The target was a sigma factor-like helix-turn-helix DNA-binding protein from an unclassified Exiguobacterium, or possibly one domain of it: MSRLSTLITLDTQKAVKRLLNEIPKLRQMAGDGDIDATTLMLDINRVLVNAKLTERQRQVIDLRYVGGLTLADVGAALDVAPQVAHINEGRALNALVREFKRMTEDGDHSFVAHGKDVDA

The starting binder was a nanobody: QVQLVESGGGLVQAGGSLRLSCAASGRGFFIDATGWFRQAPGKEREIVGAISLNGRSTYYADSVRGRVTISRDYAQNTVYLQMNSLKPEDTAVYYCAASLRPRPLEELREGDYDYWGQGTQVTVSS

The predicted pose of the binder on its target:
């Protein structure tokens, strides 16, 4: 079933990055009245708040995934080397992975991105 | 919740320059744009201009085009409004505002800005 292939376990940086890269599309869909996109955006916003990112880590996520900048351009905007921006992205993604795992384990979310057997 | 605080207002002579600052703090939803508005006595509040989150897009109202520049300092979480060649008709309370709406800057209207500062007075004397 093709719908089951969209179920995502958000327990790796790669999976979280895939979700974050969808933010521009999800925001547009939510603005057009898509309830599932609205619900997912609310969960993403909750994670970003609860993950307790440092100010620099949040700036990197915002510029990268909302502002659409490459890591090199993020580095330029923040006056740091691209490698420093990359390190901060990695730390931010780790914090996001931890918070997504917590939400999944606690049932504290409204979307169907979990690792328990739904492909029947 | 996002908080916005304007500073840098004051008295200036016609032909002078002034730089206003809008410092942002707090946590909230995605902020997509920061705008500057002004309201002169007895007039409707009007947009002065706006800047996108990534700083690559700016918008300026026709009434100020060529005389103002909006810029960001990410390290200070601050947006600036540089005003040059000030005229007495630029006398107003200036507000910064933040929008969560993912729209082109020129399409954002006053009602699309979700967070507002308390304003700073600019007075331009003849």
């Amino acid at each position: 079933m093709s719908r089951l292939s969209t179920l995502i376990t958000l327990d790796t940086q790669k999976a979280v990055k895939r979700l974050l890269n969808e933010i521009p599309k999800l925001r547009q869909m939510a603005g057009d009245g898509d309830i599932d996109a609205t619900t997912l955006m609310l969960d993403i916003n909750r994670v970003l708040v609860n993950a307790k990112l440092t100010e620099r880590q949040r700036q990197v996520i915002d510029l990268r995934y909302v502002g659409g900048l490459t890591l090199a351009d993020v580095g330029a905007a923040l006056d740091v080397a691209p490698q420093v921006a990359h390190i901060n992205e990695g730390r931010a993604l780790n914090a996001l992975v931890r918070e997504f795992k917590r939400m999944t384990e606690d049932g504290d979310h409204s979307f169907v991105a979990h690792g328990k057997d739904v492909d029947a | 919740q996002v908080q916005l605080v304007e500073s840098g207002g004051g008295l200036v002579q016609a032909g002078g320059s002034l730089r206003l600052s809008c410092a942002a703090s707090g946590r909230g939803f995605f902020i997509d744009a920061t705008g500057w508005f002004r309201q002169a006595p007895g007039k409707e509040r009007e947009i002065v201009g706006a800047i996108s989150l990534n700083g690559r897009s700016t918008y300026y109202a026709d009434s100020v085009r060529g005389r103002v520049t909006i810029s960001r300092d990410y390290a200070q979480n601050t947006v600036y409004l540089q005003m040059n060649s000030l005229k007495p008709e630029d006398t107003a309370v200036y507000y910064c505002a933040a929008s969560l709406r993912p729209r082109p800057l020129e399409e954002l209207r006053e009602g699309d800005y979700d967070y507002w500062g308390q304003g700073t007075q600019v007075t331009v004397s003849s």

The site was mostly helical. A hydrophobic patch of target Ile23, Met41, Leu48 and Val66 lay against CDR1, with the charged Arg27, Arg58 and Asp62 nearby. CDR2 reached the target's Gly67–Leu69 loop and Asp73, CDR3 approached its Arg27, and framework residues met its Glu55, Gln59 and Leu63. Numbering is sequential along each chain, not by an antibody scheme. All structures and binding effects here were computed, not measured.

## Step 1: position 54

With leucine in place of Asn54 in CDR2, predicted affinity fell. Asparagine had hydrogen-bonded to the backbone of target Gly67 and rested against Gly67 and Leu69. Leucine's side chain cannot make that bond, a plausible cause, though the variant could not be placed reliably.

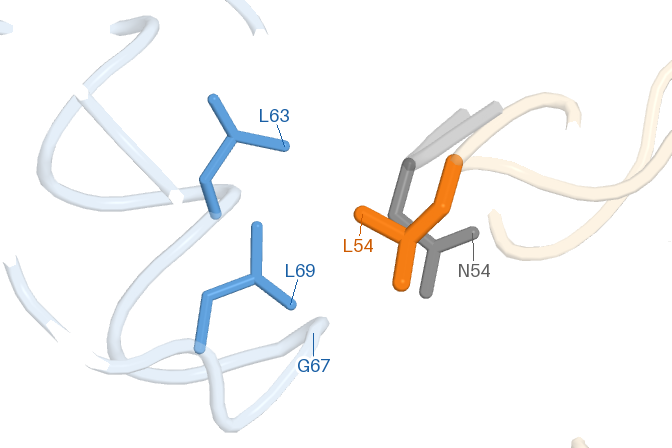
Leucine (orange) in place of Asn54 (gray), with target Leu63, Gly67 and Leu69 (blue). Each close-up shows one of several predicted models, with close polar atoms joined by dashes; the text follows the consensus of the predictions, so the two can differ.

## Step 2: positions 32 and 100

Leucine in place of Asp32 in CDR1, with isoleucine in place of Leu100 in CDR3, scored below the starting design. Both original residues had engaged target Arg27, Asp32 by a salt bridge and Leu100 through its backbone. Losing the charge was a likely cost, but the pose was uncertain and the substitutions could not be separated.

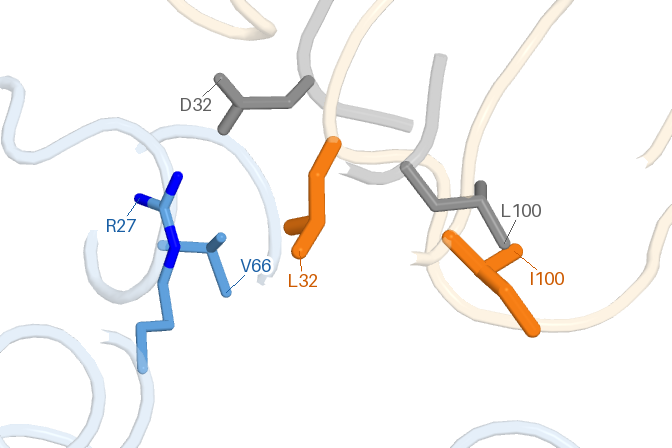
Leucine at 32 and isoleucine at 100, with target Arg27 and Val66.

## Step 3: position 100

Tyrosine in place of Leu100 left predicted affinity about level. The hydrogen bond to target Arg27 survived, as a backbone contact can when the side chain changes. Binder Phe29 moved from target Asn45 to Leu48, Arg58 and Asp62 without evident gain, and the starting design was kept.

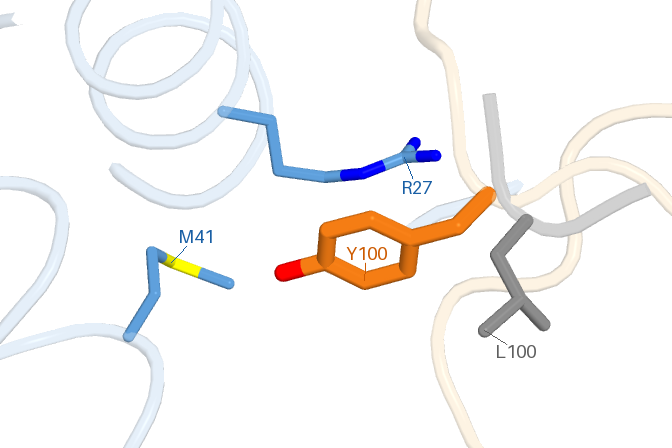
Tyrosine in place of Leu100, with target Arg27 and Met41.

## Step 4: position 30

With methionine in place of Phe30 in CDR1, the nanobody was predicted to bind more tightly. Methionine covered the same hydrophobic patch and added a backbone hydrogen bond to target Arg27, perhaps because its flexible side chain let the loop settle. This became the working design.

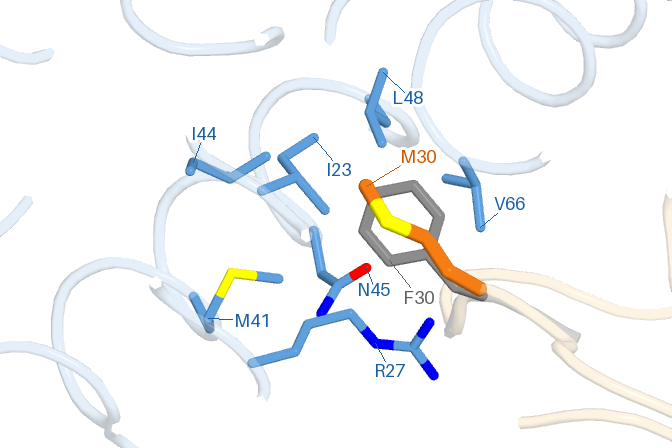
Methionine in place of Phe30, among target Ile23, Arg27, Met41, Leu48 and Val66.

## Step 5: position 32

Glutamate in place of Asp32 scored below the working design. The longer acid kept the salt bridge to target Arg27 and also reached Val66, so the contacts did not explain the loss.

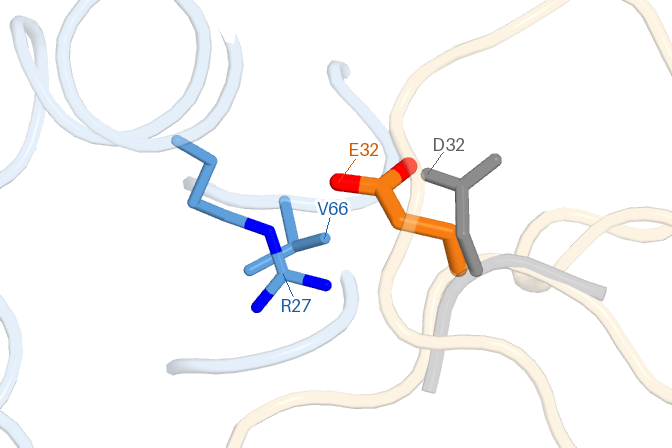
Glutamate in place of Asp32, with target Arg27 and Val66.

## Step 6: position 102

Predicted affinity fell with valine in place of Pro102 in CDR3. Proline had only grazed target Arg27, whereas valine lay firmly against it. The added contact was not enough here, for reasons the interface did not reveal.

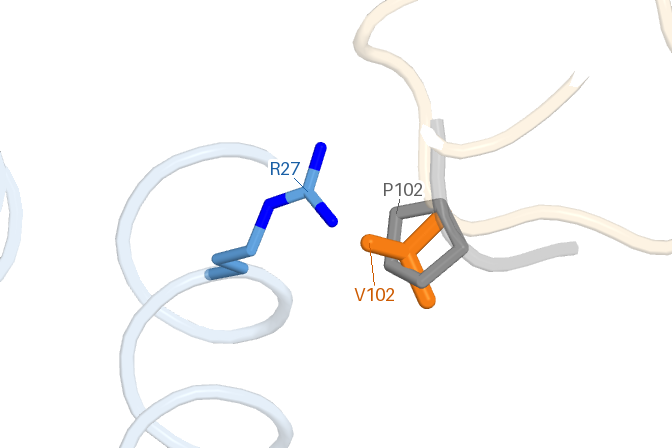
Valine in place of Pro102, beside target Arg27.

## Step 7: position 28

The variant with alanine in place of Gly28 in CDR1 was predicted to bind more weakly. Glycine's backbone had hydrogen-bonded to target Arg58, while alanine only brushed Arg58 and Asp62. The lost bond may have outweighed the packing that binder Phe29 gained on target Leu48 and Arg58.

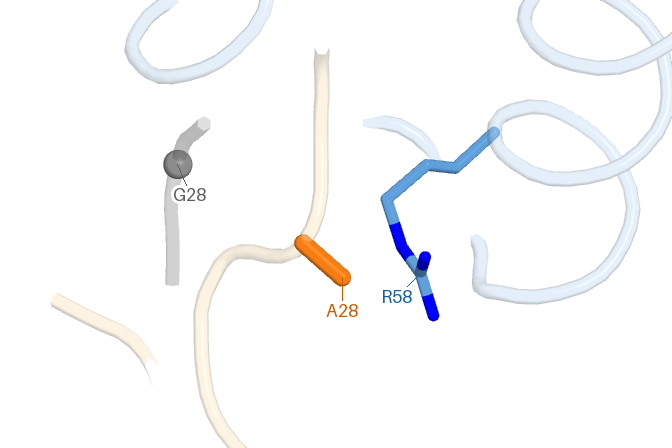
Alanine in place of Gly28 near target Arg58, with the previous binder overlaid on the new pose.

## Step 8: positions 26, 28, 30 and 102

Four substitutions came together: isoleucine in place of Gly26, arginine in place of Gly28, phenylalanine in place of Met30 and valine in place of Pro102. Predicted affinity rose, and all were carried forward.

Ile26 lay against target Arg58, where glycine had made no stable contact. Arg28 gave up glycine's hydrogen bond and only skimmed the surface. The restored Phe30 kept methionine's contacts and added packing on target Arg27 and Asn45, while Val102 also leaned on Arg27. Binder Phe29 gained target Leu48, Arg58 and Ile61. CDR1 appeared better seated overall, but no single substitution could take the credit.

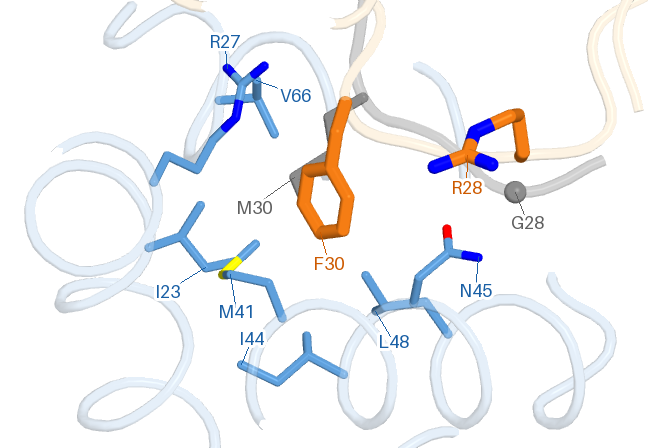
Phenylalanine in place of Met30 and arginine in place of Gly28, with target residues including Ile23, Arg27, Met41, Asn45, Leu48 and Val66.

## Step 9: position 32

On this background, glutamate in place of Asp32 scored far below the working design. Aspartate had held its salt bridge to target Arg27, but the variant gave no dependable pose from which to read a cause. Conserving the charge was evidently insufficient.

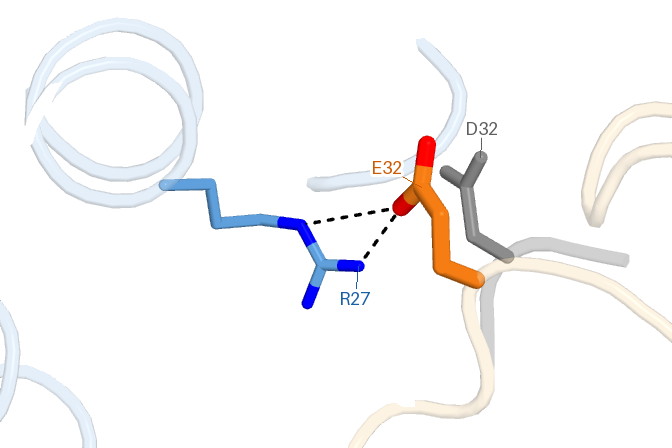
Glutamate in place of Asp32, beside target Arg27.

## Step 10: position 100

Serine in place of Leu100 raised predicted affinity and joined the working design. The backbone bond to target Arg27 persisted. Binder Leu53 gained target Leu63 and binder Val102 gained target Gln28, while Phe29 lost a backbone bond to target Asn45. The benefit seemed indirect, and relief of bulk was an incomplete explanation, since tyrosine had been tolerated earlier.

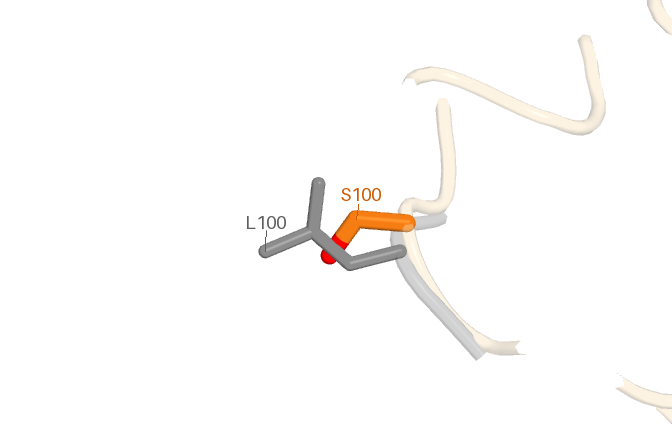
Serine in place of Leu100, with no target residue near enough to be drawn.

## Step 11: position 30

With tryptophan in place of Phe30, predicted affinity fell sharply. The indole still covered the hydrophobic patch and hydrogen-bonded to target Asn45, but the backbone bond to target Arg27 disappeared, as did binder Val102's contact with target Gln28. A space that accepted phenylalanine and methionine was probably too tight for the double ring.

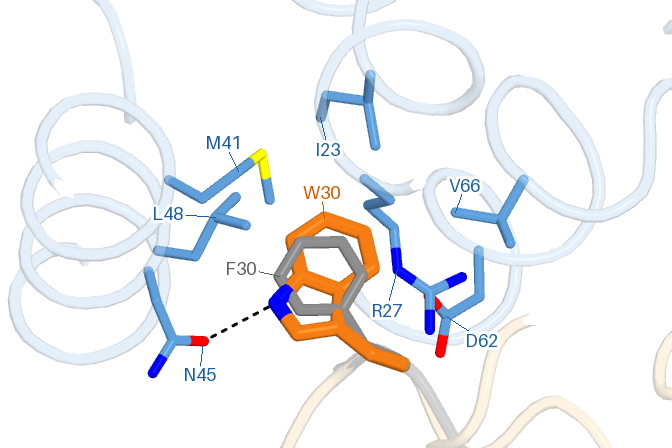
Tryptophan in place of Phe30, among target Ile23, Arg27, Met41, Asn45, Leu48, Asp62 and Val66.

## Step 12: positions 32 and 34

Glutamate in place of Asp32, with methionine in place of Thr34, scored above the working design, and both were kept. Glutamate now lay along target Arg27 as well as forming the salt bridge, and Phe30's backbone bond switched from target Arg27 to Asp62. Neither residue at CDR1 position 34 made lasting contact with the target. Because glutamate alone had twice lowered predicted affinity, Met34 may have supported the loop from within, though Ser100, absent on both occasions, could also have mattered.

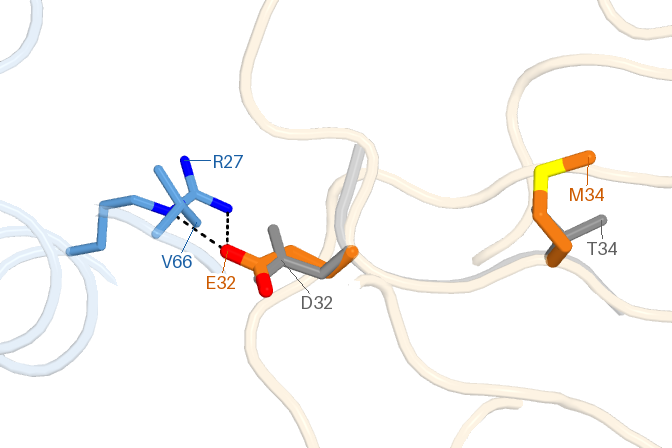
Glutamate at 32 and methionine at 34, with target Arg27 and Val66.

## Step 13: position 29

Tryptophan in place of Phe29 in CDR1 was predicted to bind more weakly. Both rings contacted target Leu48, Leu53, Arg58, Ile61 and Asp62. However, the neighbouring backbone bonds, from binder Arg28 to target Arg58 and from Phe30 to Asp62, were lost, suggesting that the larger ring displaced the loop.

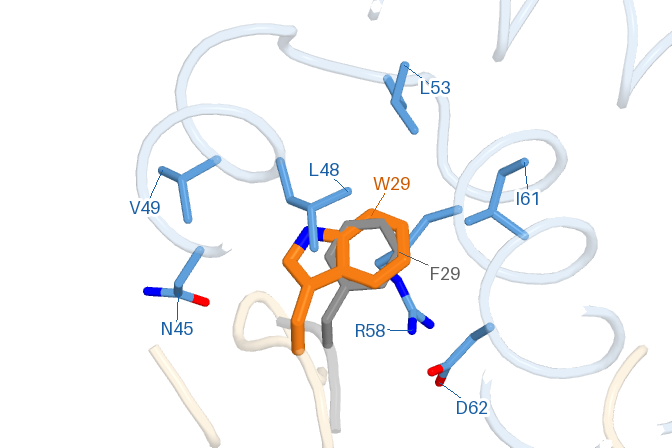
Tryptophan in place of Phe29, with target residues including Leu48, Leu53, Arg58, Ile61 and Asp62.

## Step 14: position 28

Asparagine in place of Arg28 lowered predicted affinity. By now arginine's backbone was hydrogen-bonded to target Arg58, whereas asparagine made only glancing contact with Arg58 and Asp62. As with alanine, the loss coincided with a broken backbone bond, pointing to loop geometry more than side-chain charge.

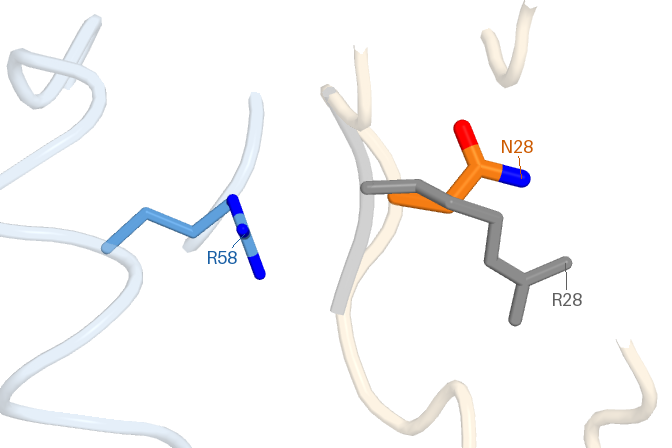
Asparagine in place of Arg28, beside target Arg58.

## Step 15: position 53

The variant with tyrosine in place of the binder's Leu53 in CDR2 scored far below the working design. Leucine had nestled against target Asp62, Leu63, Val66 and Gly67. Tyrosine hydrogen-bonded to Asp62 but abandoned Val66 and Gly67. Binder Phe29 also lost target Leu53, and the backbone bonds from Phe30 to target Asp62 and from framework Tyr74 to target Gln59 broke. The ring probably levered the surfaces apart.

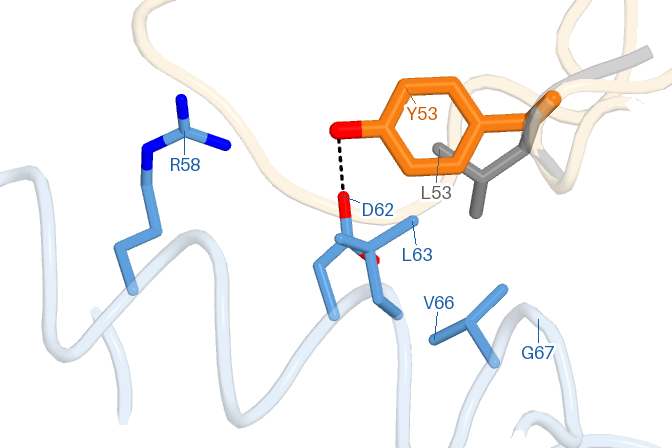
Tyrosine in place of binder Leu53, with target Arg58, Asp62, Leu63, Val66 and Gly67.

## The final design

The best design came from step 12, had a confidently modelled interface and was predicted to bind far more tightly than the start: QVQLVESGGGLVQAGGSLRLSCAASIRRFFIEAMGWFRQAPGKEREIVGAISLNGRSTYYADSVRGRVTISRDYAQNTVYLQMNSLKPEDTAVYYCAASSRVRPLEELREGDYDYWGQGTQVTVSS

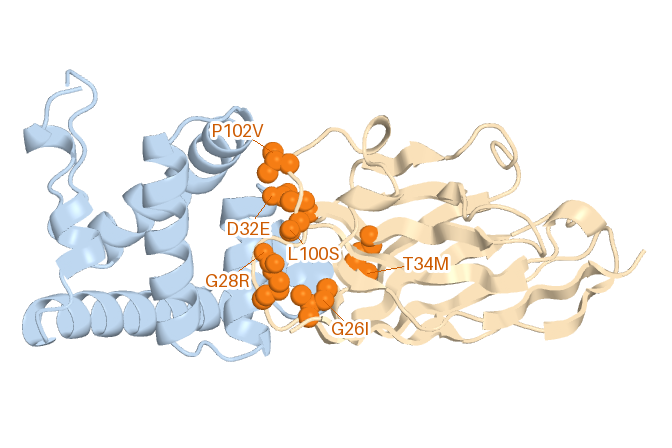
The final complex, target pale blue and binder pale orange, with side chains that differ from the start as orange spheres.

## What the target wants

The predictions favored a snug hydrophobic centre: binder Phe29 against target Leu48, Leu53 and Ile61, Phe30 on the Ile23, Met41, Leu48 and Val66 patch, and leucine at 53 against target Leu63 and Val66. Methionine also served at 30. Tryptophan at 29 or 30 and tyrosine at 53 were disfavored, even where they added a hydrogen bond.

Around that centre, the models favored backbone bonds from binder Ile26 and Arg28 to target Arg58, from Phe30 to Asp62, and from position 100, best as serine, to Arg27. Alanine and asparagine at 28 did not hold that position's bond. Target Arg27 paired with an acid at 32, and Asn54 was preferable to leucine beside target Gly67. Binder Arg56 and framework Tyr74 and Asn77 kept their contacts but were never varied.

Context mattered too: Glu32 and Val102 each lowered predicted affinity alone, and were favored only in combination with other substitutions.